Nanobody variants against the CheC domain protein of Sediminispirochaeta

Target sequence: MINGHLSLFKQAFEEVLHEIGFADLTYKAAPEMNPPSEAVATIGITGDIQGFLLLRSDTKSLVAFISKVLANMGMEESEESFGNFQREAFGEILNQLSGRSVMLLADHGFECDITPPTLLIGANISYDIRALDDFLNQDISGGFGKINIFVGIKKAKEWSKKS

Starting nanobody, numbered sequentially along the chain: EVQLVESGGGLVRAGGSLRLSCAASLRTSDLDGKLMGWFRQDPGKEREFVAAIQLLFNIKSYPDSVKGRFTISKDNARNAVYLQMNNLKPEDTAVYYCAVGGDIDPELGEALYWGQGTQVTVSS

Modelled complex:
Amino acid sequence: MINGHLSLFKQAFEEVLHEIGFADLTYKAAPEMNPPSEAVATIGITGDIQGFLLLRSDTKSLVAFISKVLANMGMEESEESFGNFQREAFGEILNQLSGRSVMLLADHGFECDITPPTLLIGANISYDIRALDDFLNQDISGGFGKINIFVGIKKAKEWSKKS
Amino acid sequence: EVQLVESGGGLVRAGGSLRLSCAASLRTSDLDGKLMGWFRQDPGKEREFVAAIQLLFNIKSYPDSVKGRFTISKDNARNAVYLQMNNLKPEDTAVYYCAVGGDIDPELGEALYWGQGTQVTVSS
């Protein structure tokens, strides 16, 4: 359920977004597995946890989200339309979310690696996701609109209670 | 370093179907974490995005112009990526290129590796 591995992912997301400067985000469970999306960044997780992370959004919310991140970092531009810079920033944000997750997992005895991020842009994104051992599907809302984070665990080394 | 070879093109009447294949010199499992896709180009026009698949998790994307008619898939056993094209129209006539990259975006038209292309001609 939302125990063990998934709670560490959720903790990682909250920590990274707070460090990037977001203070007033609303996190809600998203019941739909495949919400409408126009941009999807994807990172695979390998090792003791086999799974993936998706960062999903419509294009408008994505551009606004990236603009807010830049503003929080004291950088100003600016524009506006979805371009190479926004693609790189979006992938890097997912990379930071995933890296923090792997770091927290390592602190609890799960050694994992992440793949380089990939980015799909398009109106008709579909998923062929098979049965998962567990998943976390969260909508994150703020002034930018809504960004979705999905974590799918296909296989995980047994969570050994903590001793 | 990666070689991509397309096949399956040809002449077909409107409403018909074709299946394009892209064979990679590396196994498709060795390309995990990357995207493969199809682009097409009419003479004198810019290259147009047709379909993409994220190889590790089968996440797929299509433009509106082909949604519901075209399907991309992978087959690790045959080391291939396919594009099933149904209900073909004359405007689908083009050279179809297979591509591999880390990002696939309708506006970029860039990839790490490209195939040489296969011609699809749809007659009315």

All structures and binding outcomes here are predictions, with no experimental measurement behind them.

Round 1. The edits are Q to E at position 54 and I to T at position 59, both in the binder's CDR2. Q54 rests on target T42, while I59 grazes target T42, L54 and I125 to Y127. After these edits, the binder is predicted to hold the target more loosely than the parent (the best design so far), which is retained. No reliable pose emerges. Added charge and polarity may suit this largely nonpolar patch poorly.

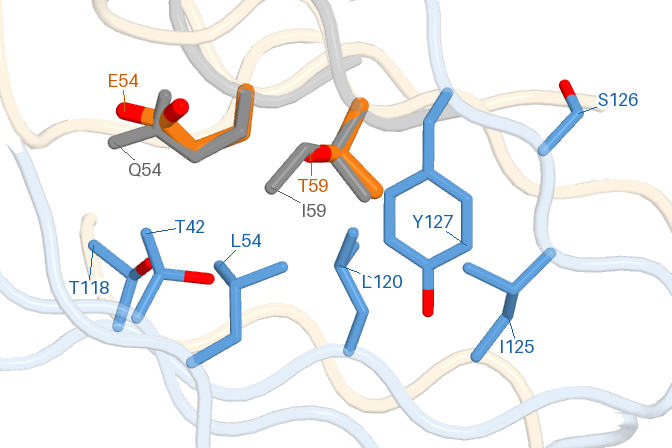
Edits Q54E and I59T on the parent's pose near target T42, L54 and I125, with old side chains gray, new ones orange and target residues blue. Each close-up shows one of several predicted models, with close polar atoms joined by dashes; the text goes by what most predictions agree on, which may be fewer bonds.

Round 2. CDR2 receives K to S at position 60 and S to V at position 61. K60 forms a backbone hydrogen bond with target S126, and S61 brushes target N124 and I125. The modelled interface becomes neither stronger nor weaker, so the parent stays. S60 bonds to the backbone of target D128 instead, and V61 packs against target L120, I125 and Y127. Binder P106 loses contact with target I121, possibly offsetting the new packing.

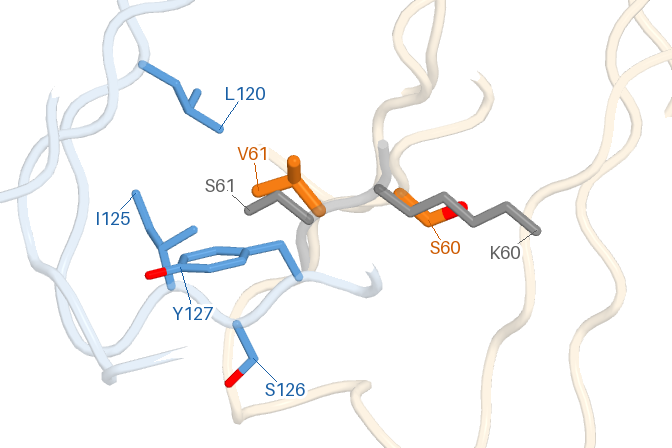
Edits K60S and S61V near target L120, I125 and Y127, with the parent laid onto the new pose.

Round 3. The edits are S to K at position 61, beside target N124 and I125, and I to A at position 104 in CDR3, whose backbone bonds to target L119. The model suggests that they leave affinity lower than before, and both are dropped. The variant cannot be placed with confidence. Lysine may fit poorly beside target I125, or alanine may favor an extended backbone less than isoleucine does.

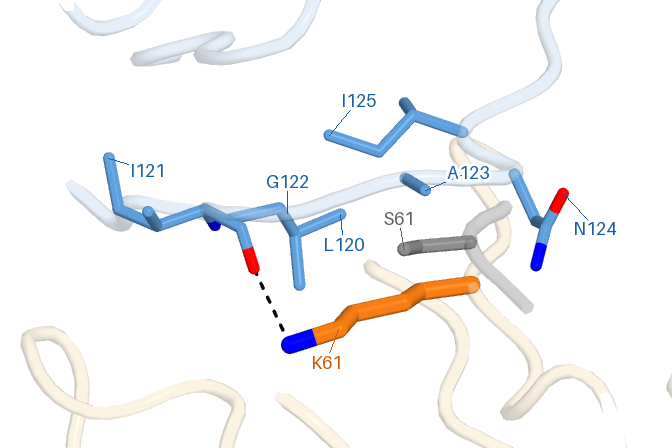
Edit S61K beside target L120 to I125.

Round 4. The edits are I to R at position 59 and S to R at position 61, where both original residues lightly touch the target around I125. The variant is predicted to perform worse than the parent and is set aside. Its pose is uncertain, but long, charged side chains are plausibly hard to accommodate among the target's leucines and isoleucines.

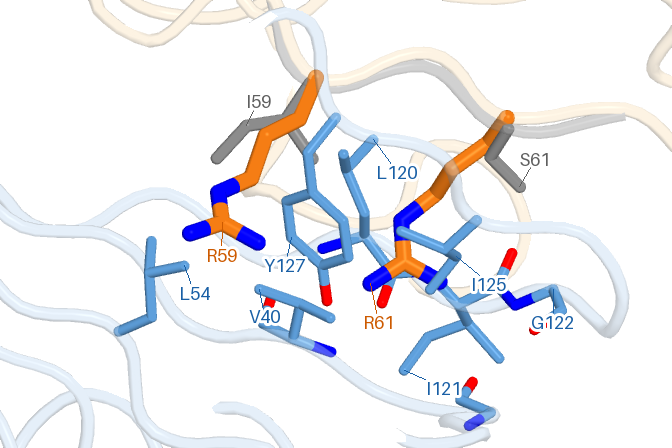
Edits I59R and S61R on the parent's pose near target L54, L120, I125 and Y127.

Round 5. The edits are I to E at position 59 and D to V at position 105. I59 skirts target L54 and I125, while D105 forms a salt bridge with target R87 and lies against target I121. The model expects binding to fall, and the parent is kept. No dependable pose is found. Valine cannot form the salt bridge, and glutamate puts a charge near nonpolar residues; either could be responsible.

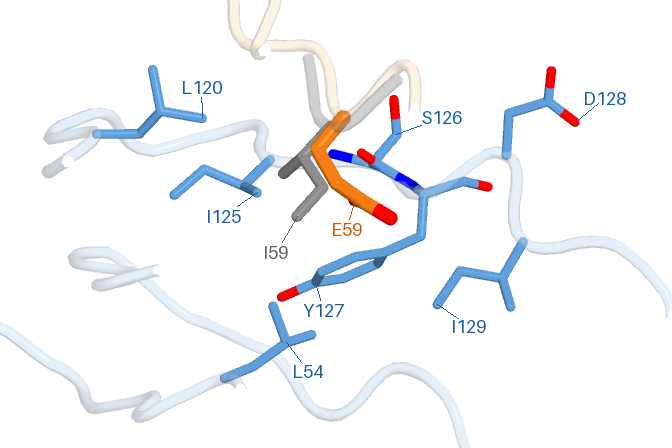
Edit I59E on the parent's pose near target L54, I125 and Y127.

Round 6. CDR3 receives D to V at position 103 and P to V at position 106. D103 packs against target L119, and P106 against target I121. The predicted effect on affinity is strongly beneficial, and this variant becomes the parent. V103 keeps the L119 contact, while V106 forms a backbone hydrogen bond with target I121 and rests on G122. Binder I59 and S61 now pack against target I125, and binder I104 against target L120. Valine supplies the backbone NH that proline lacks and favors strand geometry, so the pair probably extends CDR3's pairing with the target strand.

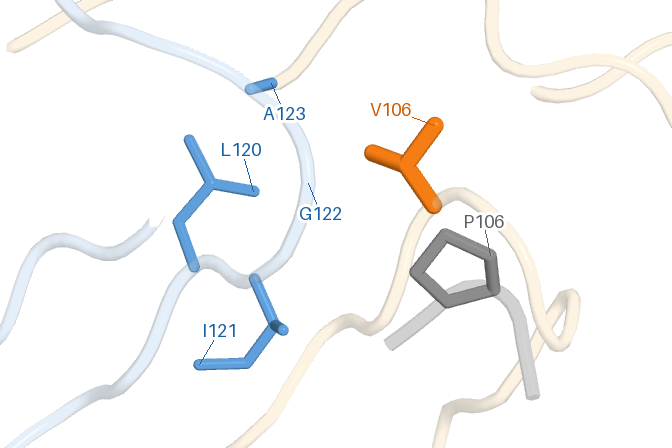
Edit P106V alongside target L120 to A123.

Round 7. The edits are G to D at position 102 and I to V at position 104. Both original residues bond to the backbone of target L119, and I104 also bonds to target I121 and packs against L120. After these edits, the binder is expected to hold the target far more loosely, so the parent stands. Those contacts all persist, though binder D105 no longer packs against target R87. The contacts explain little; a charge at 102 may be costly beside the nonpolar strand.

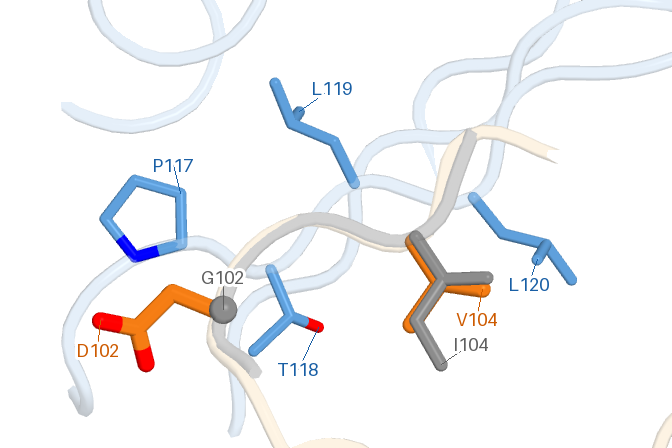
Edits G102D and I104V along target P117 to L120.

Round 8. The edits are L to F at position 35 in CDR1 and L to V at position 56 in CDR2. L35 covers target T118 to L120, and L56 just reaches target T115. The predicted interface is about as strong as before, and neither edit is kept. F35 adds contact with target T42, binder G33 gains a hydrogen bond to target T118, and V56 makes no lasting contact. There seems to be room for a ring at 35, without net benefit in this pair.

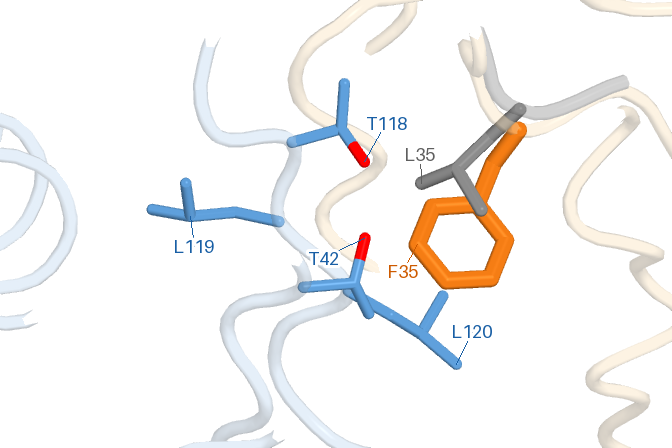
Edit L35F against target T42 and T118 to L120.

Round 9. The edits are K to G at position 60 and D to P at position 105. K60 bonds through its backbone to target S126, while D105 pairs with target R87 and touches I121. The model suggests that affinity ends up far lower, and both are discarded. No trustworthy pose results. Glycine may loosen CDR2, while proline removes the charge and could distort the CDR3 strand.

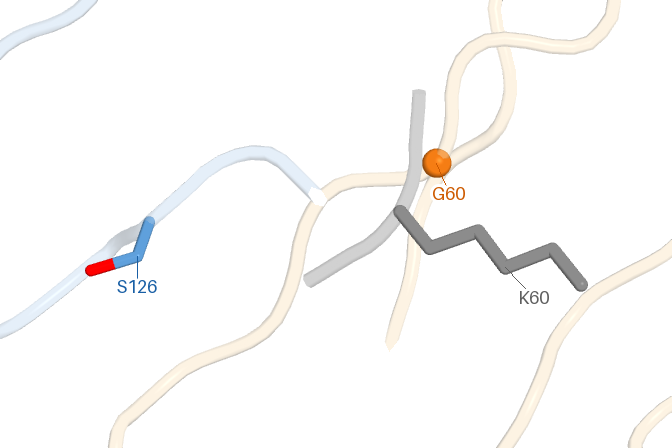
Edit K60G next to target S126.

Round 10. The edits are L to M at position 56, which grazes target T115, and G to I at position 102, which bonds to the backbone of target L119. In the prediction, the variant performs on par with the parent, which stays. M56 settles against target T115 and I102 preserves the backbone bond, suggesting that position 102 can take a branched nonpolar side chain.

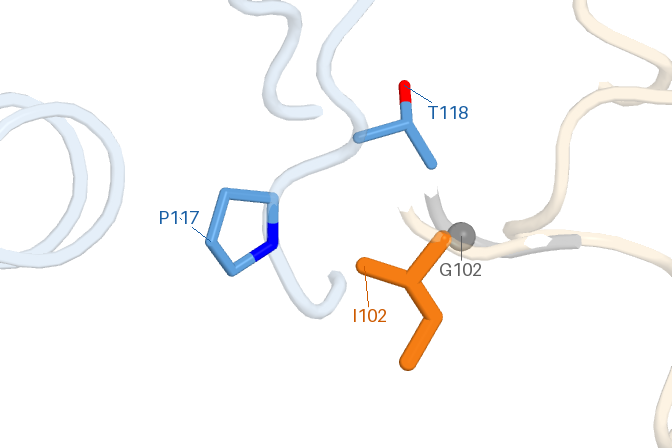
Edit G102I near target P117 and T118.

Round 11. CDR3 receives V to L at position 103 and E to P at position 110. V103 lies against target L119, and E110 forms a salt bridge with target R87. The model expects binding to fall sharply, so neither edit is carried forward. The pose is unresolved. Proline cannot pair with arginine, and leucine may suit the strand less well than valine, but their effects cannot be separated.

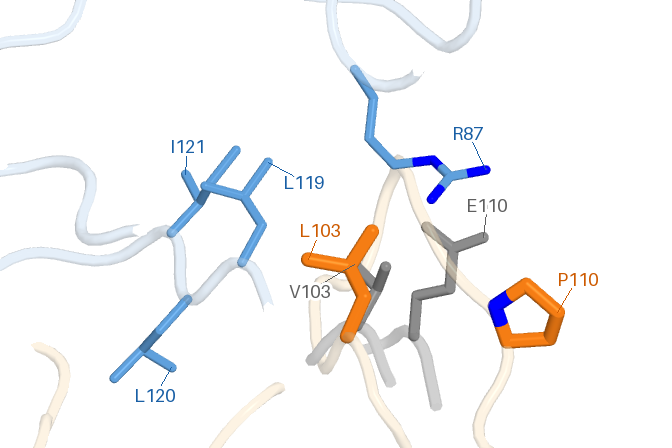
Edits V103L and E110P near target R87 and L119 to I121.

Round 12. The edits are L to I at position 35 and F to R at position 57. L35 contacts target T118 to L120, and F57 lies over target G44, G51 and F52. The predicted effect on affinity is strongly detrimental, and the parent remains. I35 keeps the same partners, but R57 only skims target F52 and K154, and binder I59 loses its packing on target I125. Arginine's bulk and positive charge may be unwelcome near the target lysine.

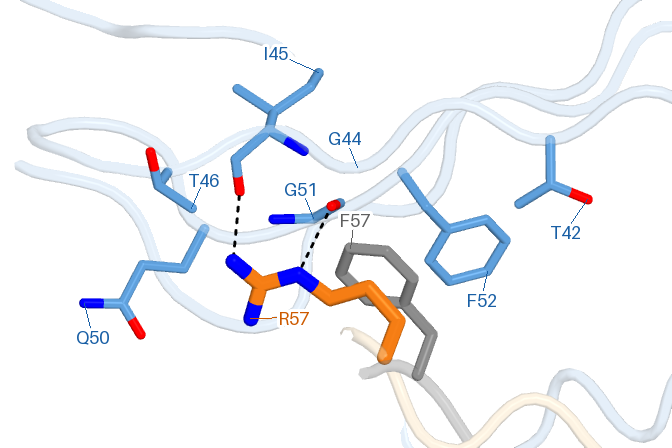
Edit F57R near target G44, G51 and F52.

Round 13. The edits are L to G at position 56 and I to P at position 104. L56 is in faint contact with target T115, while I104 bonds to the backbone of target L119 and I121 and packs against L120. After these edits, the modelled binder holds on far more loosely than the parent, which is retained. No credible pose is obtained. Proline lacks a backbone NH and likely interrupts strand pairing, though the glycine may also contribute.

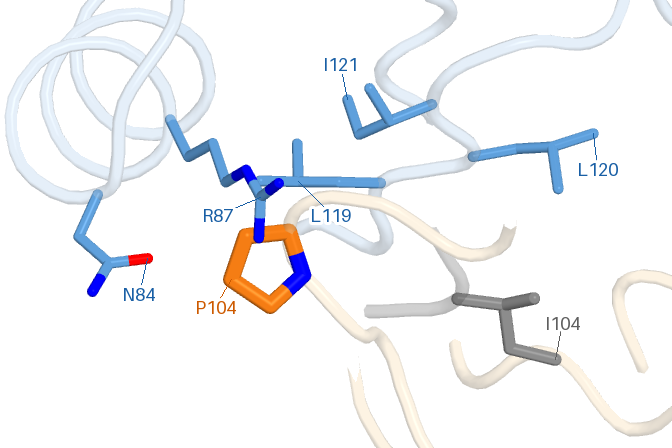
Edit I104P on the parent's pose near target R87 and L119 to I121.

Round 14. The edits are F to M at position 57, over target G44, G51 and F52, and D to L at position 105, against target R87 and I121. The interface is predicted to become weaker, and both are dropped. M57 contacts target T42 to G44 and F52, and its backbone bonds to target K154. L105 keeps its packing but loses the salt bridge. Binder I59 shifts from target I125 to Y127, and binder K60 and S61 lose hydrogen bonds to target S126 and N124. These polar losses probably outweigh the gains.

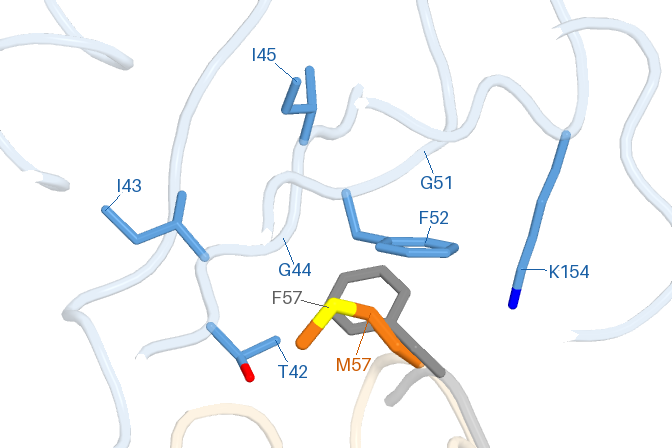
Edit F57M near target T42 to G44, F52 and K154.

Round 15. CDR3 receives I to V at position 104 and G to P at position 109. I104 pairs with target L119 and I121 and rests on L120; G109 has no persistent target contact. The model suggests that affinity is higher than before, and the variant becomes the parent. V104 keeps its backbone bonds without packing against target L120, while P109 stays clear of the target. Binder L56 gains contact with target G44 and T46, and binder F57 with target Q50. Proline may stiffen the loop. As in round 7, valine is present at 104 and binder D105 stops packing against target R87, so that earlier decline more likely reflects the aspartate at 102.

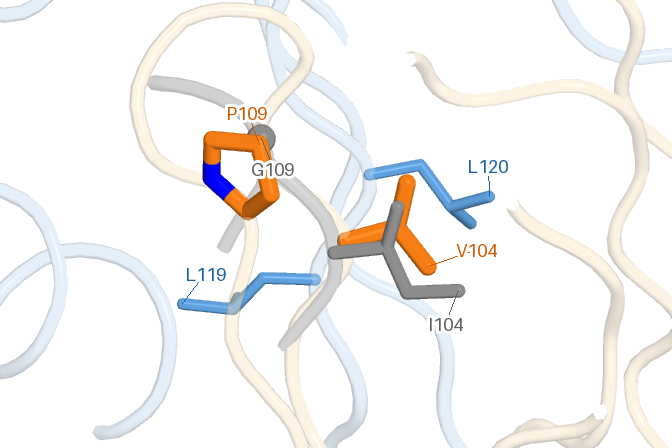
Edits I104V and G109P, with target L119 and L120.

Round 16. The edits are F to S at position 57 and G to V at position 102. F57 spans target G44, Q50 to F52 and K154, and G102 bonds to the backbone of target L119. The variant is predicted to perform better than the parent and replaces it. S57 touches target F52 and bonds through its backbone to K154, V102 keeps its bond, and binder I59 gains packing against target L54. Valine may steady the strand and a small residue at 57 may let CDR2 settle, but neither edit is tested alone.

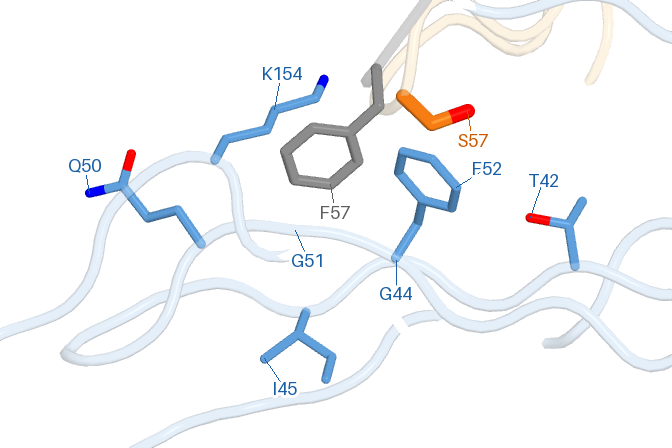
Edit F57S near target G44, F52 and K154.

The round 16 design is the best overall and is predicted to bind far better than the start. It carries S57, V102, V103, V104, V106 and P109.

Final sequence: EVQLVESGGGLVRAGGSLRLSCAASLRTSDLDGKLMGWFRQDPGKEREFVAAIQLLSNIKSYPDSVKGRFTISKDNARNAVYLQMNNLKPEDTAVYYCAVGVVVDVELPEALYWGQGTQVTVSS

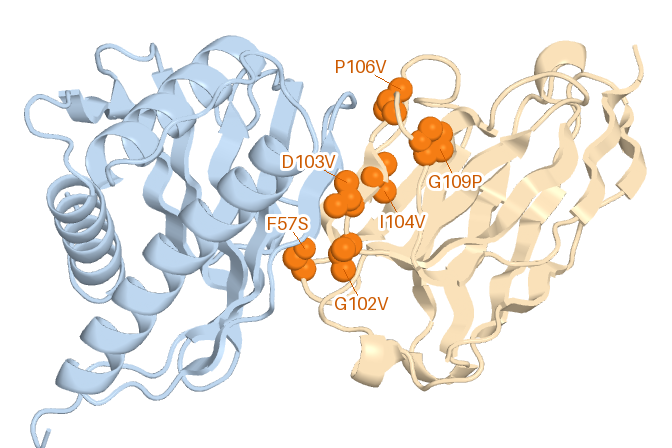
The final complex, with the target pale blue, the binder pale orange and side chains that differ from the start as orange spheres.

Because every round combines edits, preferences at single positions are inferences. The predictions favor a CDR3 that pairs backbone to backbone with target L119 and I121, using strand-forming residues such as valine at binder positions 102 to 104 and 106. They favor acidic residues at binder 105 and 110 facing target R87, and accept proline at 109, away from the target. Binder 35 suits a nonpolar residue over target T118 and L120. In CDR2, the model favors leucine at 56 against target G44 and T46, and isoleucine at 59 against target T42, F52, L54 and I125, with binder 60 and 61 hydrogen bonding to target S126 and N124. A small serine suffices at binder 57. The binder features to avoid, on these predictions, are proline within the paired strand, aspartate at 102, arginine at 57, polar or charged residues at 59, long basic residues at 61, and loss of either acid facing target R87.